# Substitutions in a nanobody against a Photorhabdus luminescens protein

The target was a protein, or possibly one domain of it, from Photorhabdus luminescens subsp. laumondii TTO1 complete genome segment 12/17.

Target sequence: MNFDSLCAARLKKERKRLSLKQDEAAQMCGVSREMWSKYERGVAVPGGDVWVAFALAGANVQFILTGTSSSNVVLSPDESELVQYYRQAPLALKVAAVAALQSGLSNVSSTKQKITGNGNRIAGRDYNEHKK

Starting nanobody: QVQLQESGGGLVQPGGSLRLSCAASGSISSYNLVGWYRQAPGKQREPVAISLPGGVLRYAEPVKGRFTISRDNAQNKVYLQMNSLKPEDTAVYYCWLLNGYTGTQSWGQGTQVTVSS

However believable they seem, all structures and outcomes here were computed, not measured.

## Step 1: p.Gly54Leu + p.Gln105His

The first substitutions replaced the nanobody's Gly54 in CDR2 and Gln105 in CDR3, numbering sequentially along each chain. The starting design could not be placed reliably on the target, so their contacts were unknown.

The variant ranked higher and became the parent, the best design so far and the base for further substitutions. Leu54 rested against target Leu56, while His105 lay against target Ser19 and hydrogen-bonded to the backbone of target Leu18 and Ser19. Either the hydrophobic contact or the polar anchor could have helped.

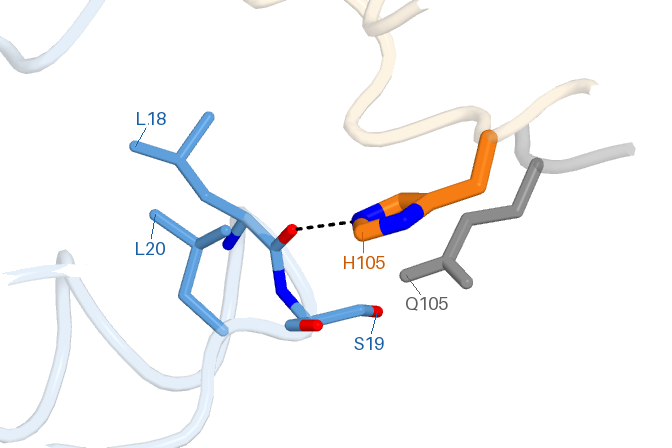
The p.Gln105His substitution beside target Leu18, Ser19 and Leu20, with the old side chain gray, the new one orange and target residues blue. The close-ups each come from a single predicted structure, whose polar contacts are dashed; the text counts only contacts that most of the models share.

## Step 2: p.Leu54Gly + p.Val56Ile

In CDR2, Leu54, which leaned on target Leu56, returned to glycine. The nanobody's Val56, which grazed that same leucine, became isoleucine.

Predicted affinity was essentially unchanged, and the parent stayed. Gly54 made no lasting contact, and Ile56 only brushed the target. This suggested that His105 explained most of the earlier gain, although isoleucine might have offset a loss.

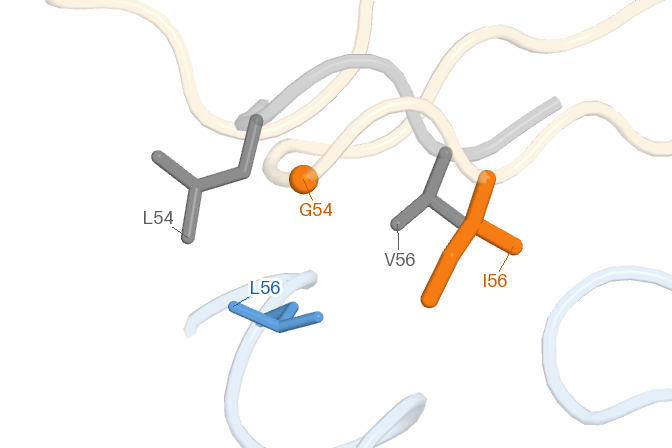
The p.Leu54Gly + p.Val56Ile pair near target Leu56.

## Step 3: p.Leu33Glu + p.Tyr101Arg + p.His105Ser

Leu33 in CDR1 sat against target Met28 and Ala57. Tyr101 in CDR3 touched target Val74 and Leu75 and hydrogen-bonded through its backbone to target Arg17, while His105 held the target backbone at Leu18 and Ser19.

The variant scored far below the parent and had no dependable binding position. Putting a charge against hydrophobic residues may have been costly, as may losing the tyrosine and histidine rings.

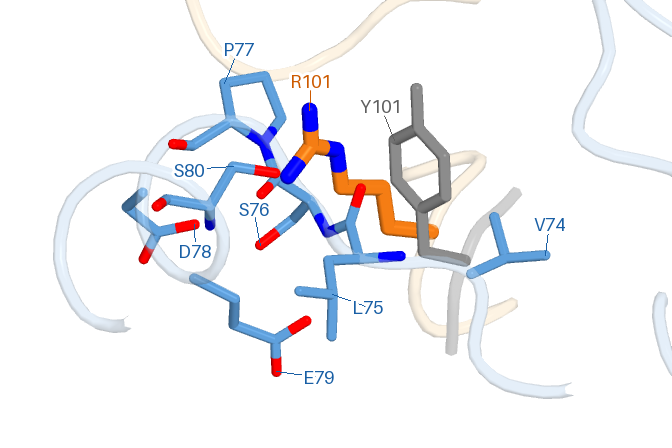
The p.Tyr101Arg substitution, overlaid on the parent's pose, with target Val74 through Ser80.

## Step 4: p.Arg58Phe + p.Gly103Ala + p.His105Phe

Arg58 in CDR2 lay along target Gln27, Met28 and Gly30, hydrogen-bonding to the Met28 backbone. In CDR3, Gly103 skimmed target Arg17 through Ser19, where His105 also made its bonds.

Predicted affinity fell sharply, and no clear complex emerged. Phenylalanine's side chain cannot donate the hydrogen bonds that arginine and histidine supplied, which offered a plausible explanation.

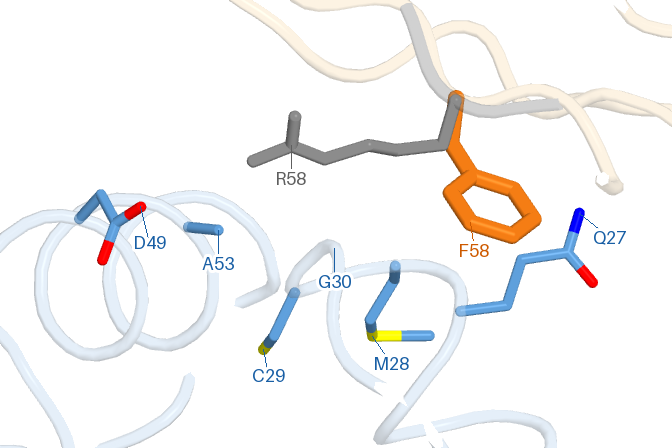
The p.Arg58Phe substitution, laid onto the parent's pose, near target Gln27 through Gly30, Asp49 and Ala53.

## Step 5: p.Arg58Lys + p.Leu98Ile

Lysine replaced Arg58, the partner of target Gln27, Met28 and Gly30. Isoleucine replaced Leu98 in CDR3, which lightly touched target Leu18 and Leu20.

The pair ranked far worse, with its placement uncertain. Positive charge alone may not have replaced arginine's flat guanidinium group, or the beta-branched isoleucine may have disturbed CDR3.

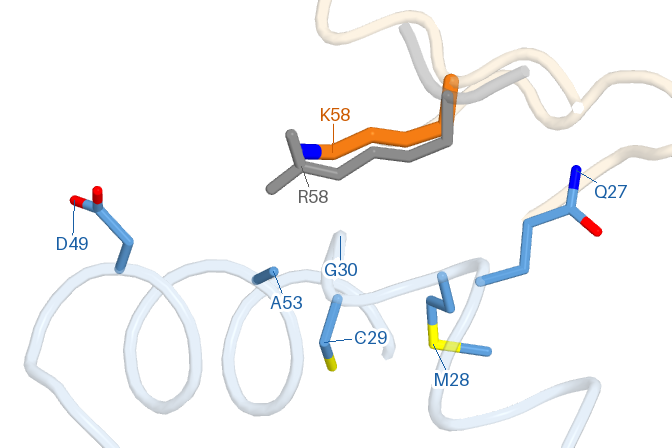
The p.Arg58Lys substitution with target Gln27 through Gly30, Asp49 and Ala53.

## Step 6: p.Ile50Gln + p.Pro53Phe + p.Gly103Met

In CDR2, Ile50 contacted target Met28, and Pro53 contacted target Leu56. Gly103 lay just within reach of target Arg17 through Ser19.

This design ranked far lower and lacked a credible pose. Glutamine made a hydrophobic contact site polar, and the other substitutions added bulk where there may have been little room.

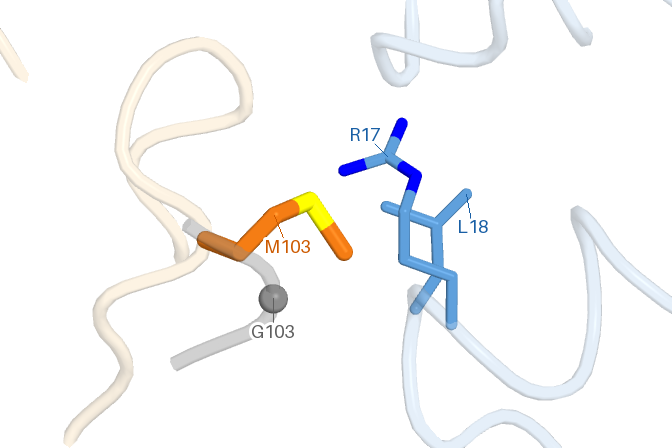
The p.Gly103Met substitution, superimposed on the parent's pose, beside target Arg17 and Leu18.

## Step 7: p.Leu33Val + p.Gly100Asn + p.Tyr101Asn

Valine shortened Leu33, which met target Met28 and Ala57. Asparagines replaced Gly100 and Tyr101, whose backbones bonded to target Arg17; the tyrosine also touched target Val74 and Leu75.

A steep fall in predicted affinity followed, leaving no trustworthy contacts to inspect. The CDR3 loop may have needed glycine's backbone freedom, tyrosine's broad surface, or both.

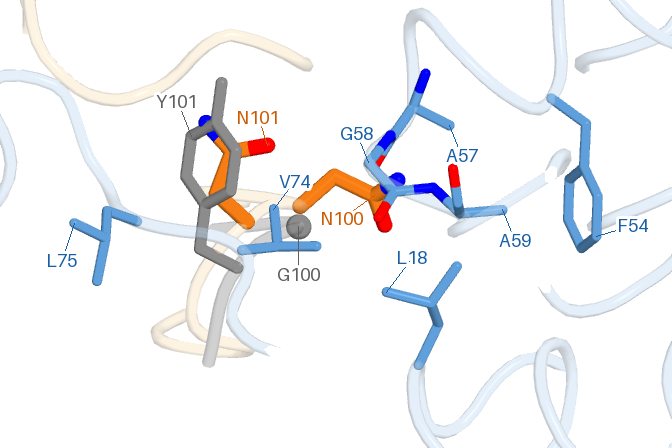
The p.Gly100Asn + p.Tyr101Asn pair, overlaid on the parent's pose, near target Leu18, Ala57, Gly58, Val74 and Leu75.

## Step 8: p.Ile50Leu + p.Pro53Ser

Both substitutions lay in CDR2, where Ile50 pressed against target Met28 and Pro53 against target Leu56.

The design scored far below the parent, and its orientation was unresolved. Leucine preserved hydrophobicity, so the cost probably came from its different shape or from losing proline's rigid ring.

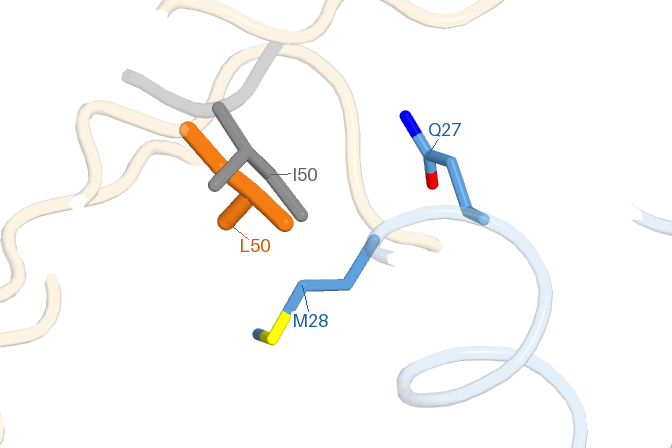
The p.Ile50Leu substitution beside target Gln27 and Met28.

## Step 9: p.Leu33Val + p.Tyr59Leu + p.Thr104Val

Leu33 contacted target Met28 and Ala57, and Tyr59 in CDR2 grazed target Gln27. Thr104 in CDR3 had no consistent partner on the target.

Predicted affinity rose, and this design became the parent. Val33 kept only the contact with target Ala57, while Leu59 and Val104 remained peripheral. Elsewhere, the nanobody's Leu52 gained packing against target Met28 and Ala57, and its Asn32 bonded to the target's Ala57 backbone. The smaller valine may have let its neighbours settle closer, though its effect was not isolated. Its presence here also pointed toward the asparagines as the trouble in step 7.

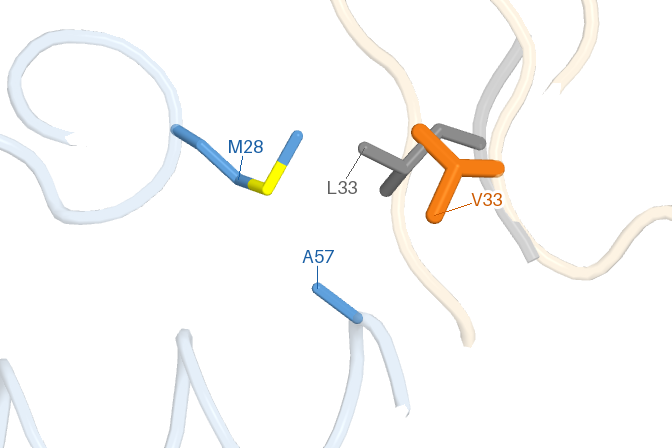
The p.Leu33Val substitution with target Met28 and Ala57.

## Step 10: p.Ile50Tyr + p.Pro53Arg + p.Arg58His

Ile50 now touched target Gln27 and Met28, and Pro53 still met target Leu56. Arg58 hydrogen-bonded with target Gln27 and Met28 and also touched target Gly30.

The variant ranked far worse than the new parent and found no convincing fit. Larger residues at 50 and 53 may have crowded CDR2, while histidine lacked arginine's reach.

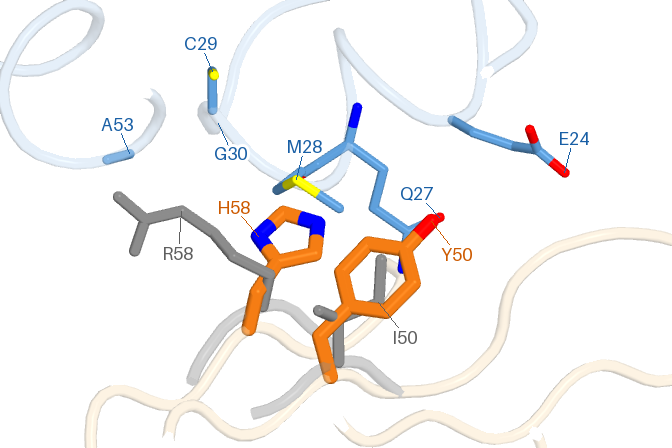
The p.Ile50Tyr + p.Arg58His pair, laid onto the parent's pose, near target Glu24, Gln27 through Gly30 and Ala53.

## Step 11: p.Pro53Leu + p.His105Arg

Pro53 rested on target Leu56. His105 touched target Ser19 and hydrogen-bonded to the backbone of target Leu18.

Predicted affinity fell a long way. Yet Leu53 still met target Leu56, and Arg105 bonded to the target's Ser19 backbone and formed a salt bridge with target Glu24. Some nearby packing was gained, but Asn32 lost its bond to target Ala57, and Tyr101 left target Gly58. These contacts did not readily explain so large a fall.

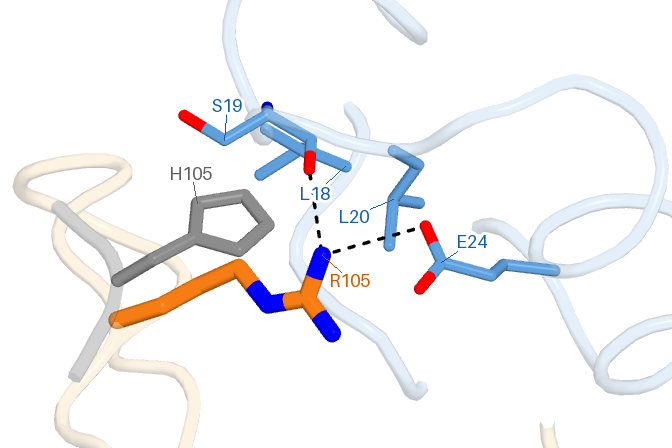
The p.His105Arg substitution among target Leu18, Ser19, Leu20 and Glu24.

## Step 12: p.Leu52Ile + p.Tyr101Met + p.His105Trp

Leu52 in CDR2 nestled among target Met28, Ala53 and Ala57. Tyr101 bonded to target Arg17 and touched target Gly58 and Asn72, while His105 engaged target Leu18 and Ser19.

The combination ranked far lower, without a well-defined complex. Altered branching at 52, the missing ring at 101 or the bulky indole at 105 could each have spoiled the fit.

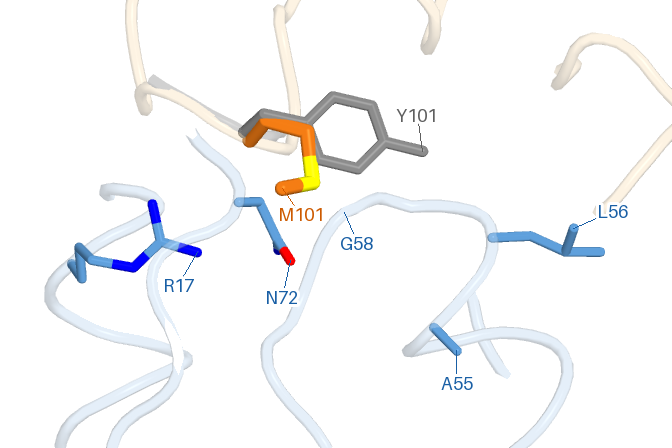
The p.Tyr101Met substitution, overlaid on the parent's pose, with target Arg17, Ala55, Leu56, Gly58 and Asn72.

## Step 13: p.Ile50Leu + p.Arg58Trp + p.Thr102Gln

Ile50 and Arg58 shared the surface around target Gln27 and Met28. Thr102 in CDR3 made glancing contact with target Arg17.

The variant scored far below the parent and could not be positioned reliably. Every replacement of Ile50 or Arg58 so far had accompanied a large loss, suggesting a shape-sensitive patch, although neither had changed alone.

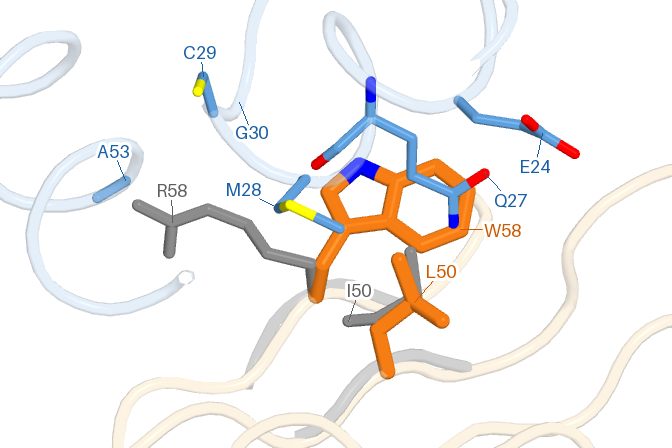
The p.Ile50Leu + p.Arg58Trp pair, superimposed on the parent's pose, near target Glu24, Gln27 through Gly30 and Ala53.

## Step 14: p.Leu52Gln + p.Leu98Tyr

Leu52 covered target Met28, Ala53 and Ala57, while Leu98 brushed target Leu18, Met28 and Ala57.

Predicted affinity fell steeply, and the binding geometry became uncertain. Glutamine's amide probably suited this nonpolar patch poorly, and tyrosine may have been too large beside it.

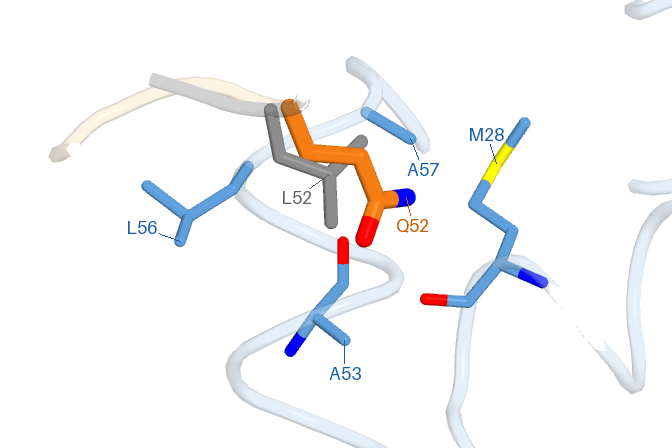
The p.Leu52Gln substitution, laid onto the parent's pose, among target Met28, Ala53, Leu56 and Ala57.

## Step 15: p.Val33Phe + p.Leu52Met + p.Leu54Val

Val33 touched target Ala57, Leu52 touched target Met28, Ala53 and Ala57, and Leu54 touched target Leu56. All the replacements were hydrophobic.

The design ranked far worse, with no settled pose. Hydrophobicity alone was apparently insufficient. Phenylalanine may have overfilled a site that had accommodated leucine and valine, though the other substitutions could have contributed.

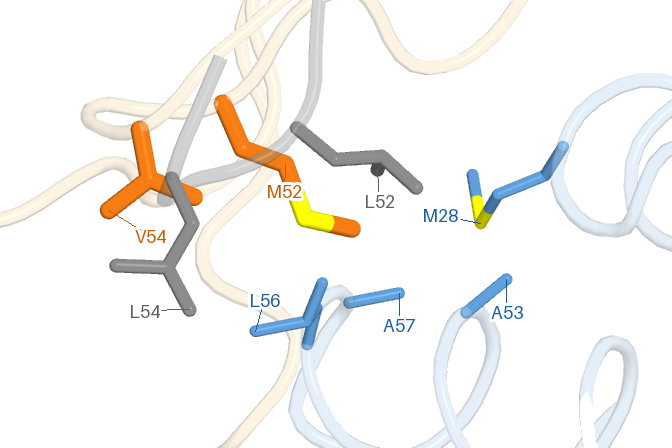
The p.Leu52Met + p.Leu54Val pair, overlaid on the parent's pose, with target Met28, Ala53, Leu56 and Ala57.

## Step 16: p.Leu59Gln + p.Tyr101Gln + p.His105Leu

Leu59 skimmed target Gln27, and Tyr101 contacted target Arg17, Gly58 and Asn72. His105 bonded to the target's Leu18 backbone and lay against its Ser19.

This variant scored far below the parent, and its pose shifted. Gln59 still grazed target Gln27, Gln101 kept only the backbone bond to target Arg17, and Leu105 touched target Ser19 without hydrogen bonding. Arg58 also lost its bond to target Gln27, and the nanobody's Trp96 left target Leu20. Weaker CDR3 anchoring may have been felt across the interface.

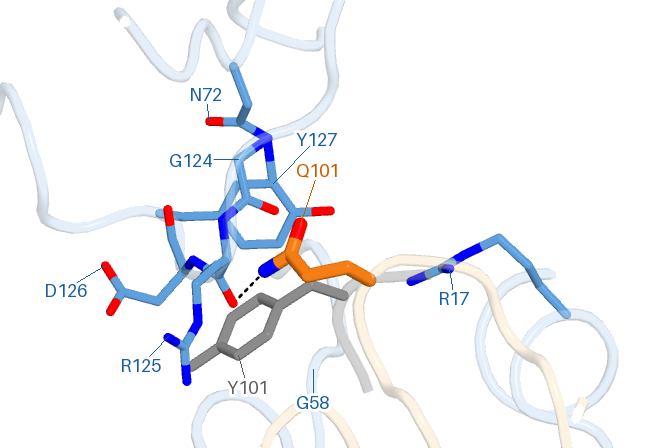
The p.Tyr101Gln substitution with target Arg17, Gly58, Asn72 and Gly124 through Tyr127.

## Step 17: p.Ser27Gln + p.Leu59Pro + p.Thr102Val

The nanobody's Ser27, in CDR1, made no persistent target contact. Leu59 and Thr102 only just reached target Gln27 and Arg17, respectively.

The design ranked better and became the parent. Its new glutamine stayed off the target, Pro59 grazed target Gln27, and Val102 brushed target Arg17 and Glu79. The nanobody's Tyr31 gained packing against target Ser76 and Pro77, and Tyr101 against target Val74. Meanwhile, Asn32 lost its bonds to the target's Leu56 and Ala57 backbone, and Leu52 left target Ala57. The benefit was probably indirect, through loop positioning, and could not be assigned to one substitution.

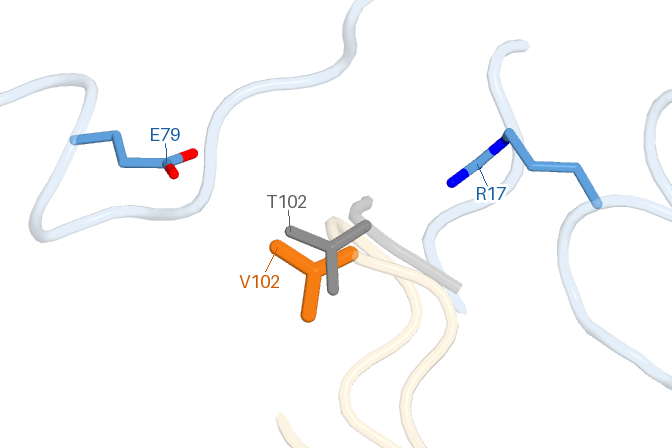
The p.Thr102Val substitution near target Arg17 and Glu79.

## Step 18: p.Ile50Gln + p.Gly100Tyr + p.Tyr101Asp

Ile50 lay against target Gln27 and Met28. The backbones of Gly100 and Tyr101 bonded to target Arg17, and the tyrosine spread over target Gly58 and Val74 through Pro77.

Predicted affinity fell heavily, and no reliable arrangement remained. Aspartate probably could not replace that broad aromatic contact, and polarity at 50 or bulk at 100 may have added to the cost.

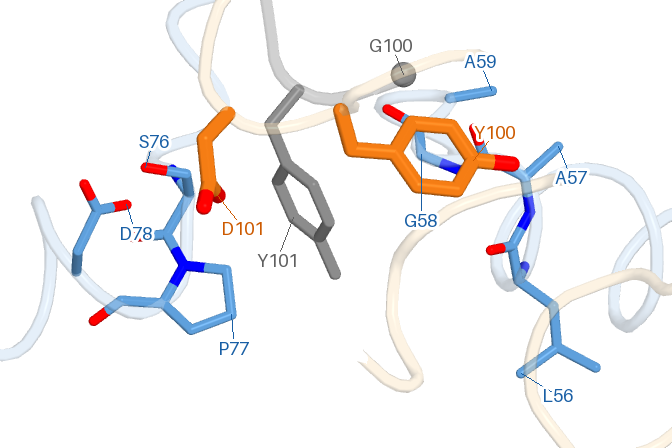
The p.Gly100Tyr + p.Tyr101Asp pair, laid onto the parent's pose, near target Leu56 through Ala59 and Ser76 through Asp78.

## The resulting design and what the predictions favored

The best design came from step 17 and carried p.Ser27Gln + p.Leu33Val + p.Gly54Leu + p.Tyr59Pro + p.Thr102Val + p.Thr104Val + p.Gln105His. It ranked far higher than the start, and its interface was predicted with moderate confidence.

Final nanobody: QVQLQESGGGLVQPGGSLRLSCAASGQISSYNVVGWYRQAPGKQREPVAISLPLGVLRPAEPVKGRFTISRDNAQNKVYLQMNSLKPEDTAVYYCWLLNGYVGVHSWGQGTQVTVSS

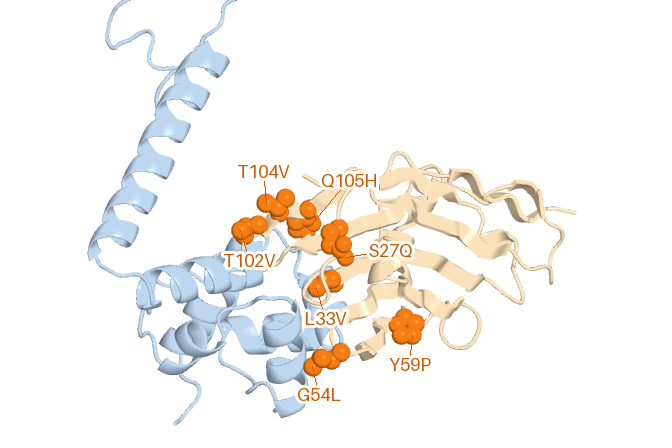
The whole final complex, with the target pale blue, the nanobody pale orange and side chains that differ from the start as orange spheres.

The predictions favored closely fitting aliphatic side chains over target Met28, Ala53, Leu56 and Ala57. The nanobody supplied Val33, Ile50, Leu52 and Pro53, with Leu54 apparently dispensable. Its Trp96 also covered target Met28, while Arg58 combined packing with hydrogen bonds at target Gln27 and Met28. Framework residues Tyr37 and Pro47 met target Glu24, though they and Trp96 were never varied.

In CDR3, the favored residues were glycine at 100 and tyrosine at 101, with their backbones bonded to target Arg17, and histidine at 105, bonded to the target's Leu18 backbone. Tyr101 and Tyr31 together offered aromatic surface to target Val74 through Pro77.

The predictions argued against polar or bulky residues on the hydrophobic patch, and against replacing Arg58, Gly100, Tyr101 or His105, even when a salt bridge was gained. Those warnings rested on combined substitutions, so individual blame remained uncertain. Once a pose was established, the designs that ranked higher kept these anchors and varied the residues around them.